# Side-chain choices in a nanobody against a DUF503 protein

The binder covered a helix, the neighbouring beta strand and the loop joining them on a DUF503 domain-containing protein from Syntrophomonadaceae. This surface offered acidic side chains, aromatic and aliphatic groups, and exposed backbone.

Target sequence: MYVVYGKITLFLPYCSSLKEKRKIVLSIVDRVRKRFNVSIAEVDDHELWQRCSLGFAAVTAKHAEIESIIEAVYSSMDRHINQLQILSFHYDITRPSDK

Starting nanobody: QVQLVETGGGLVQAGGSLRLSCAASGNSSPFNRMGWYRQAPGKQRELVAAINKYGSAGYADSVQGRFTISRDNAKNAVYLQMNSLTPEDTAVYFCNAFRVRYGGSNNDQNYWGQGTQVTVSS

Modelled complex:
């Protein structure tokens, strides 16, 4: 069993309200959740119009699926390619029990 | 080490065209996203265009229909065709590239070129 987890930091240069930010964030979050069993949420910068910090985690039995999960999370932001800049996107992998 | 090298900037008359090129030096995998930003004197840097590794592109409203971004993944290169240029397009244009990282530090994800001057005379 593998746990993949990460954090993404976004800059939204044209966003002028929390309502506008929320629309972009929900579009990303909803698209990720439809493709894979991924927990994803805004984890910081809630009061900022032009910043968004997303945390995500997923469980998989197959190491080979990890790249597909990361690609799904990343590609959800491509729908907004002209509205955001990705400042950071790091992920890591852990094995909770290894005998 | 990854370095981004821009070429193709210069002086052009209004209504003219320029083509910017940017290539990554060194051996690296294709970037998740490449793009062009610009900064005019006294203004904030702004997105011009970005393109993912599958060729899907997005543009700032001010350049939509006039500029075209493309990329060559085998060369780790990105291009910006700029048509119907106006004096308001005068700026330093920066190449940008981004990749997702397993673990590690933020310093190895987001790369910027030195910039190339584009000047559009009236």
């Amino acid at each position: 069993m593998y746990v993949v987890y990460g954090k993404i930091t976004l800059f939204l240069p044209y966003c002028s309200s929390l309502k506008e930010k929320r629309k972009i964030v929900l579009s990303i979050v909803d698209r990720v959740r439809k493709r894979f069993n991924v927990s994803i949420a805004e984890v910081d910068d809630h009061e900022l119009w032009q910043r968004c910090s997303l945390g995500f985690a997923a469980v998989t039995a197959k190491h080979a699926e990890i790249e597909s999960i990361i690609e799904a999370v990343y590609s959800s932001m491509d729908r907004h390619i002209n509205q955001l800049q990705i400042l950071s996107f790091h992920y890591d992998i852990t094995r909770p029990s290894d005998k | 080490q990854v370095q981004l090298v821009e070429t193709g900037g210069g002086l052009v008359q209004a209504g003219g065209s320029l083509r910017l090129s940017c290539a990554a030096s060194g051996n690296s995998s294709p970037f998740n996203r490449m793009g062009w930003y610009r900064q005019a004197p006294g203004k904030q840097r702004e997105l011009v265009a970005a393109i993912n590794k599958y060729g899907s592109a997005g543009y700032a409203d001010s350049v939509q229909g006039r500029f075209t971004i493309s990329r060559d993944n085998a060369k780790n290169a990105v291009y910006l065709q700029m048509n119907s240029l106006t004096p308001e397009d005068t700026a330093v244009y920066f190449c940008n590239a981004f990749r997702v990282r397993y673990g590690g530090s933020n310093n190895d994800q987001n790369y910027w070129g030195q910039g190339t001057q584009v000047t559009v005379s009236s």

All structures and effects on binding were computational predictions, not measurements. Numbering ran sequentially along each chain, without an antibody scheme, and residues below belong to the binder unless assigned to the target.

At the start, CDR1 and CDR2 faced the helix and loop, while CDR3 ran along the strand. Each mutant was compared with the parent sequence, meaning the best design up to that point, and its replacements were kept only if it was superior.

## 1. I51V and N106D

Together, I51V and N106D were predicted to be harmless but no help. Position 51 in CDR2 only grazed target Ile81 with either side chain. In CDR3, Asp106 preserved the hydrogen bond to target His90 and added one involving backbone, without evident benefit.

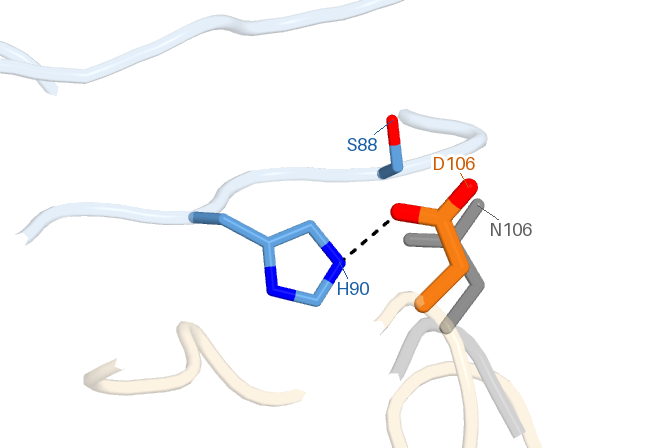
N106D beside target Ser88 and His90, with the old side chain gray, the new one orange and target residues blue. In every panel, a dashed line is a polar contact in that particular model; a bond that most other predictions lack is treated as absent in the text.

## 2. Y102F

Y102F left predicted binding about the same. Removing the hydroxyl cost this CDR3 residue its hydrogen bond to target Asp92, but the ring still lay against target Tyr91, Asp92 and Ile93. The bond was apparently dispensable, or offset by a new one from Asn110 to the backbone of target Leu87.

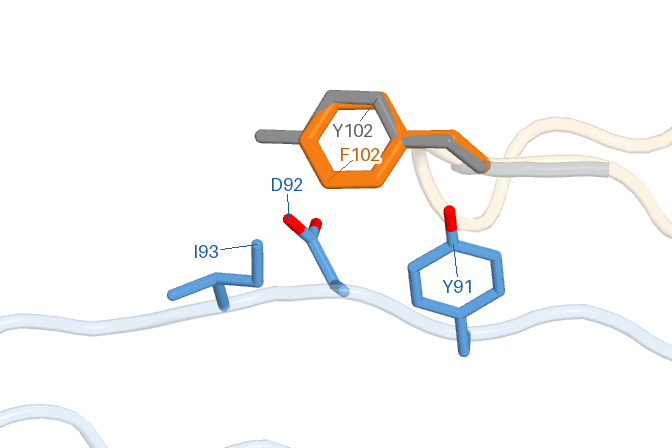
Y102F with target Tyr91, Asp92 and Ile93.

## 3. N32V

The N32V mutant was level with the parent sequence by the score. Valine in CDR1 retained both the packing and the backbone hydrogen bond with target Tyr74, suggesting that the amide was unnecessary. Phe98 and Val100 lost touch with that tyrosine at no apparent cost.

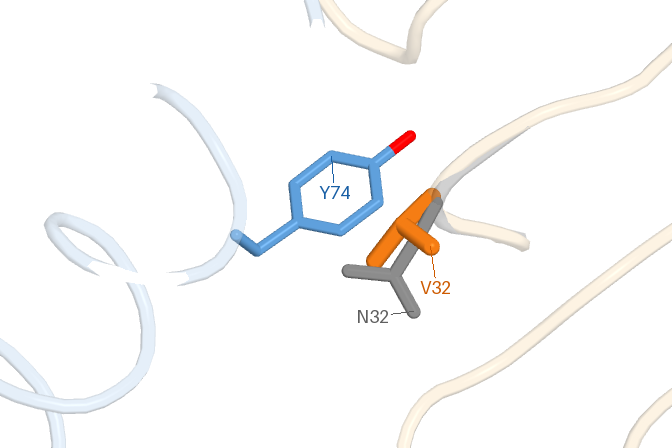
N32V next to target Tyr74.

## 4. N52H and Y59H

The CDR2 pair N52H and Y59H was predicted to diminish binding. His52 hydrogen-bonded to target Glu71 instead of Asp78, and His59 gained a backbone hydrogen bond with target Asn82. Meanwhile, Asn32 and Tyr54 lost their bonds to target Tyr74 and Glu71, respectively. A ring at 52 may have crowded its neighbours on the helix, though neither replacement was tested alone.

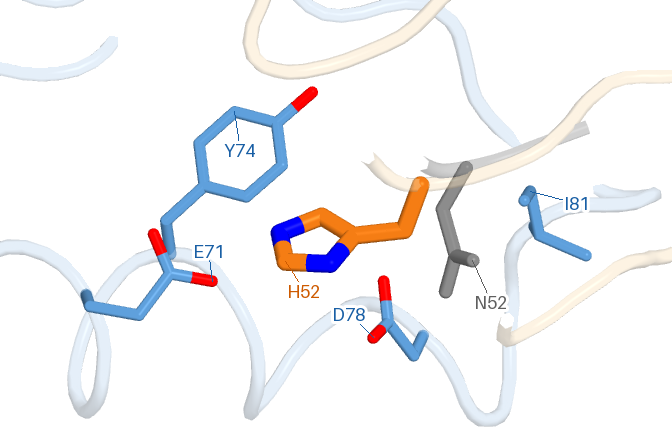
N52H among target Glu71, Tyr74, Asp78 and Ile81.

## 5. F98I and G103N

Combining F98I with G103N was predicted to be very harmful. In the parent sequence, Phe98 rested against target Tyr74, Ile86, Ser88 and Phe89, while Gly103 paired with the backbone of target Tyr91. The mutant could not be placed reliably, so lost aromatic packing was only a plausible explanation.

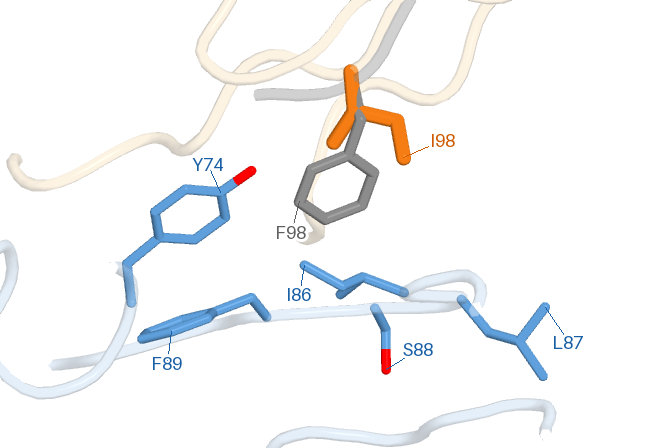
F98I laid onto the parent sequence's pose, near target Tyr74, Ile86, Ser88 and Phe89.

## 6. N52D and S105I

The mutant carrying N52D and S105I was far inferior by the score, and its binding geometry was uncertain. Asn52 had hydrogen-bonded to target Asp78, whereas Ser105 in CDR3 had scarcely reached target His90. Repulsion between two aspartates seemed a likely cause, but a contribution from Ile105 could not be excluded.

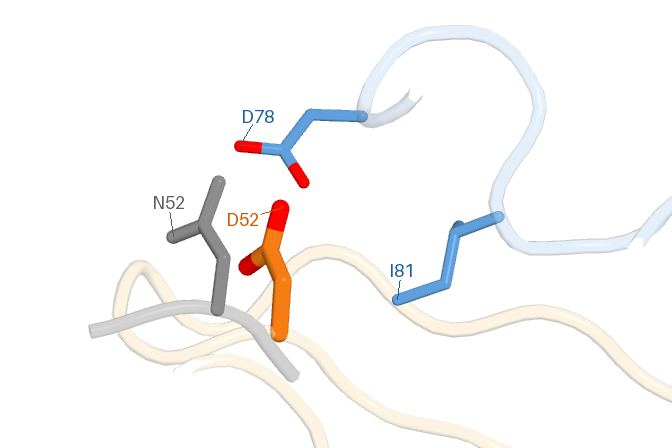
N52D with target Asp78 and Ile81.

## 7. A57P and S105T

A57P with S105T made little predicted difference. Both positions stayed at the margin, 57 near target Ile81 and 105 near target His90, which probably explained their tolerance. Asn32 lost its backbone hydrogen bond to target Tyr74 without a clear penalty.

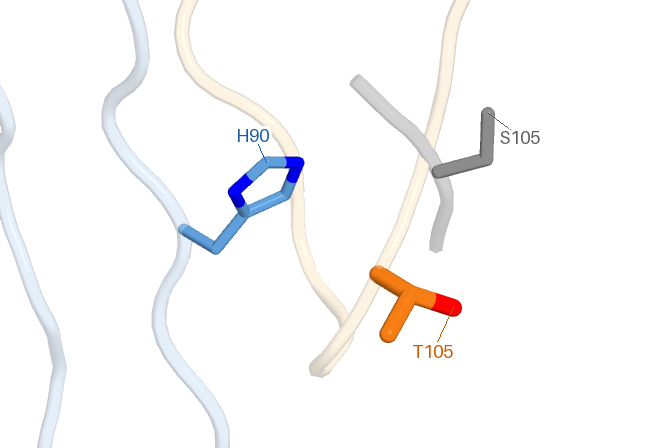
S105T beside target His90.

## 8. N52K and V100T

N52K and V100T were jointly predicted to be harmful. Lys52 touched target Asp78 but lost the hydrogen bond, despite its complementary charge. In CDR3, Val100 had contacted target Tyr74, Phe89 and Tyr91, and the more polar threonine kept only Phe89. Arg33 also exchanged its bonds to the target loop's backbone for a salt bridge with target Asp78. Either replacement could have been responsible.

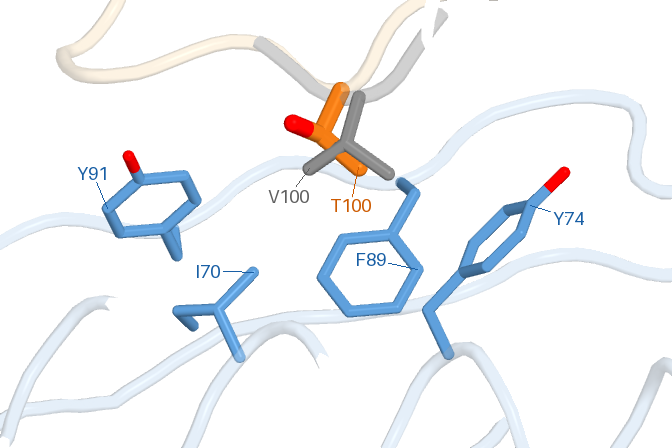
V100T among target Ile70, Tyr74, Phe89 and Tyr91.

## 9. Q109N

Q109N was predicted to boost binding and entered the parent sequence. The shorter CDR3 amide still met target Ser88 and Phe89 and bonded to the latter's backbone, but gave up target His90 in this model. Next door, Asn110 gained a hydrogen bond to the backbone of target Leu87, while Phe98 lost contact with target Ser88. Removing a methylene may have let this segment settle better along the strand.

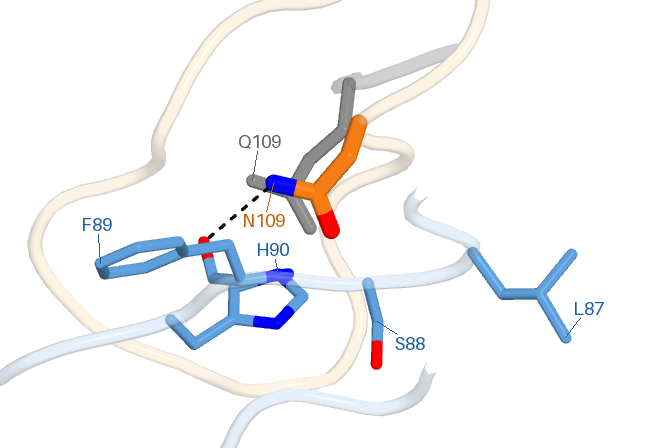
Q109N along target Leu87, Ser88, Phe89 and His90.

## 10. S105N

S105N was predicted to be harmless, with no gain. Like serine and threonine before it, asparagine merely brushed target His90, consistent with a peripheral position.

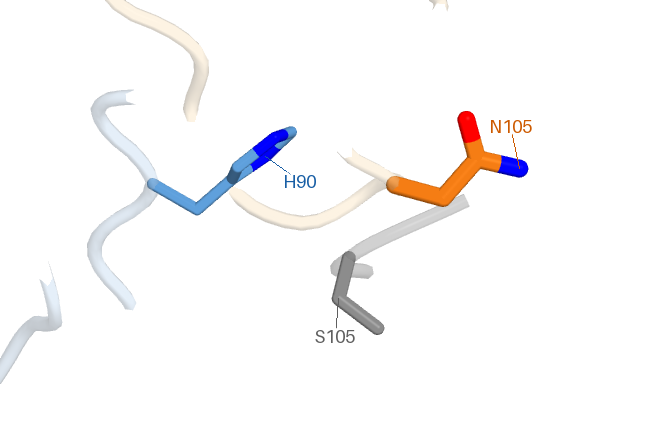
S105N near target His90.

## 11. N32H and Y102R

The pairing of N32H and Y102R was predicted to be helpful, and both were carried forward. His32 preserved the contacts with target Tyr74 and added a hydrogen bond to target Glu71. Arg102 still lay against target Tyr91 and Ile93 while forming a salt bridge with target Asp92. Each thus gave an acidic group a partner, a plausible benefit, although their shares could not be separated.

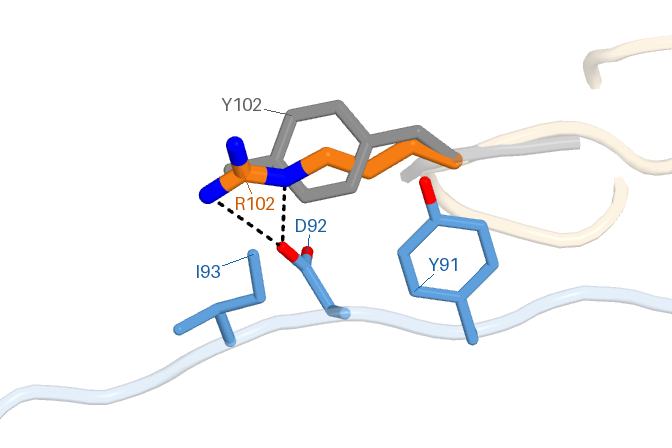
Y102R with target Tyr91, Asp92 and Ile93.

## 12. N52S and S56T

With N52S and S56T, the mutant was superior by the score and became the parent sequence. Ser52 kept the hydrogen bond to target Asp78 using less bulk. Position 56, previously just within reach of target Ile81, now leaned on target Asp78, and Tyr54 gained packing against target Tyr74. The two replacements may together have improved the fit of CDR2 to the helix.

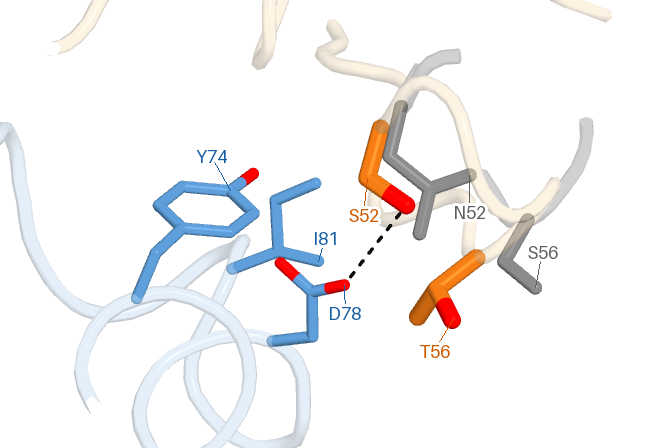
N52S and S56T with target Tyr74, Asp78 and Ile81.

## 13. H32Y and G103I

Predicted binding was essentially unchanged by H32Y and G103I. Tyr32 touched target Glu71, but the hydrogen bonds to it from positions 32 and 54 disappeared. Ile103 maintained backbone pairing with target Tyr91 and added packing along target His90 to Asp92. Gains and losses may have cancelled, and glycine was evidently not obligatory at 103.

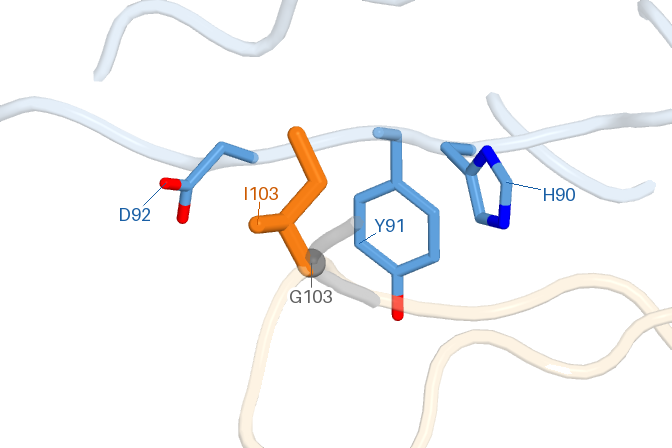
G103I against target His90, Tyr91 and Asp92.

## 14. F98Y and R102K

F98Y together with R102K was predicted to diminish binding sharply. Tyr98 hydrogen-bonded to the backbone of target Phe89 but no longer met target Tyr74. Lys102 kept its nonpolar contacts yet lost the salt bridge to target Asp92, and framework Tyr37 parted from target Gln85. The added hydroxyl may have shifted the ring, and lysine may have lacked arginine's reach, but neither effect was isolated.

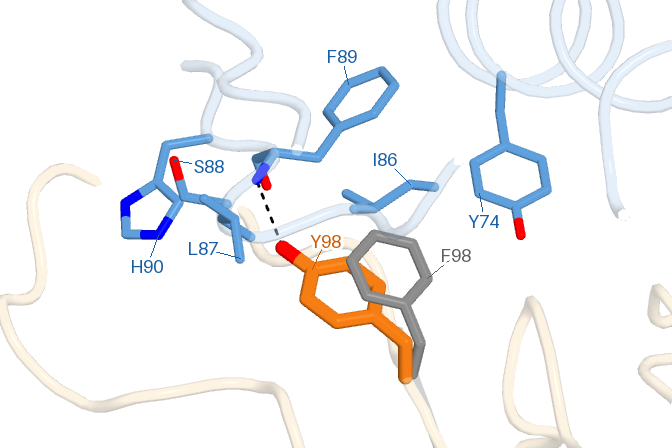
F98Y with target Tyr74 and the strand from Ile86 to His90.

## 15. F98D

On its own, F98D was predicted to be very harmful. A hydrogen bond to target Tyr74 replaced the ring's packing against target Tyr74, Ile86 and Phe89, and His32, Ser52 and Tyr54 each lost an interaction with the helix. A small, charged group probably left this hydrophobic patch unfilled and was costly to remove from water.

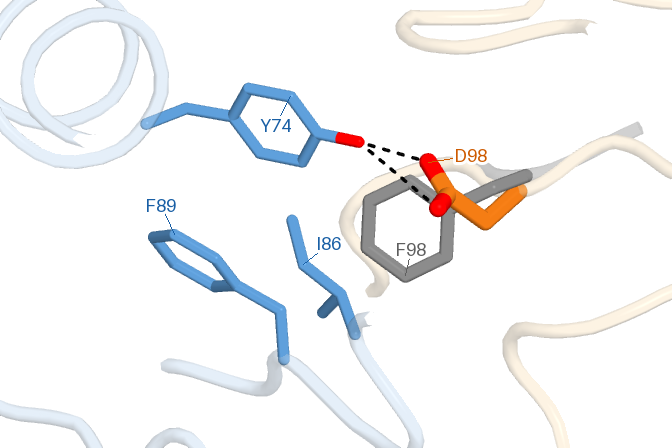
F98D among target Tyr74, Ile86 and Phe89.

## 16. G58P and G103V

G58P plus G103V gave a far inferior mutant by the score. Pro58 in CDR2 made closer contact with target Ile81, and Val103 kept its backbone pairing while touching target Asp92. However, Arg33, Tyr37 and Leu47 lost interactions with target Leu84, Gln85 and Asn82, respectively. These losses, and the earlier tolerance of Ile103, pointed tentatively to proline distorting the fit around the target's loop.

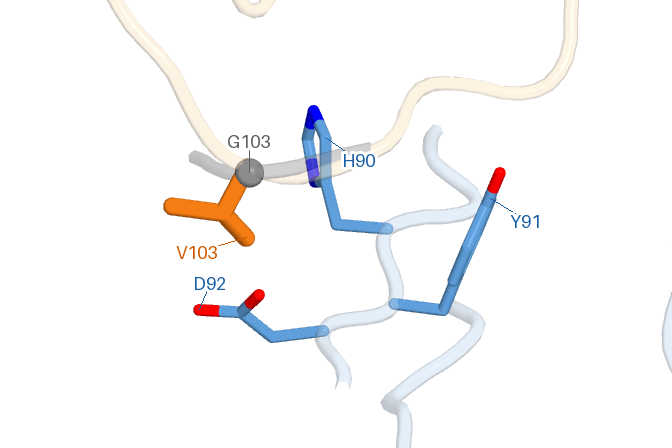
G103V beside target His90, Tyr91 and Asp92.

## 17. R33K and N110V

The replacements R33K and N110V were predicted to diminish binding. Arg33 in CDR1 had formed a salt bridge with target Asp78, bonded to the backbone of target Leu84 and contacted target Ile81 and Ile86. Lysine retained only the Ile81 contact. Val110, lacking an amide, lost the hydrogen bonds to the backbone of target Ile86 and Leu87. Both polar losses could have contributed.

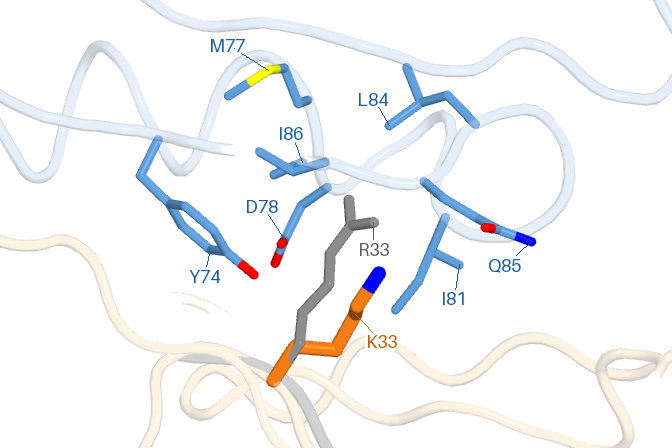
R33K with nearby target residues, including Asp78, Ile81, Leu84 and Ile86.

## 18. R101K and N110M

By the score, R101K with N110M was inferior. Lys101 in CDR3 preserved backbone pairing with target Phe89 and Tyr91 but lost contact with target His90. Met110 rested on target Gln85 instead of bonding to the strand's backbone. That loss, shared with the preceding mutant, suggested a role for the Asn110 amide without isolating it.

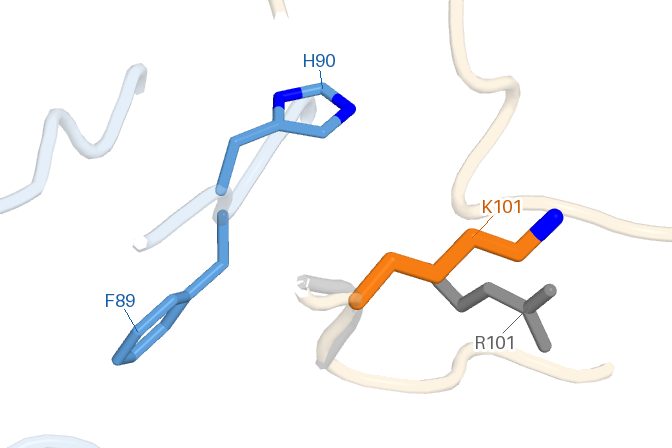
R101K beside target Phe89 and His90.

## The resulting design

The best design was mutant 12, carrying N32H, N52S, S56T, Y102R and Q109N. It was far superior to the start by the score, and its interface was confidently predicted.

Final sequence: QVQLVETGGGLVQAGGSLRLSCAASGNSSPFHRMGWYRQAPGKQRELVAAISKYGTAGYADSVQGRFTISRDNAKNAVYLQMNSLTPEDTAVYFCNAFRVRRGGSNNDNNYWGQGTQVTVSS

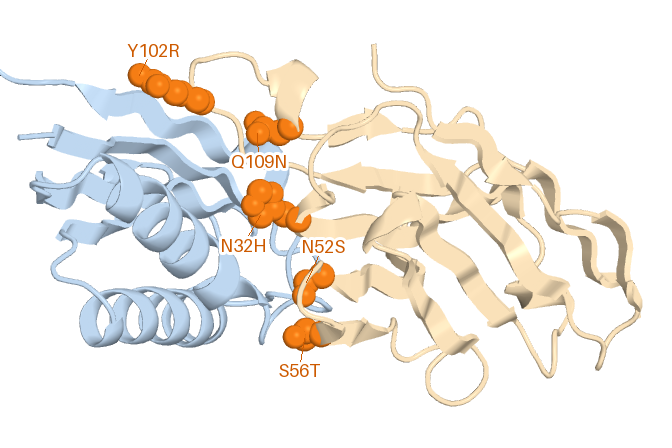
The whole final complex, with the target pale blue, the binder pale orange and side chains differing from the start as orange spheres.

The predictions favored a nonpolar centre, with Phe98 and Val100 covering target Tyr74, Ile86, Phe89 and Tyr91. Beside it, the target strand was held by the backbone at 101 and 103 and by short amides at 109 and 110. The evidence was most direct for Phe98 and Asn109, where single replacements changed the outcome.

Around that centre, the models preferred partners for the target's acids: His32, Lys53 and Tyr54 for Glu71; Arg33, a small hydrogen-bonding Ser52 and Thr56 for Asp78; and Arg102 for Asp92.

The predictions argued most clearly against aspartate at 98. On the weaker evidence of paired replacements, they also discouraged isoleucine or tyrosine there, bulky or charged residues at 52, proline at 58, threonine at 100, nonpolar residues at 110, and lysine in place of the interface arginines.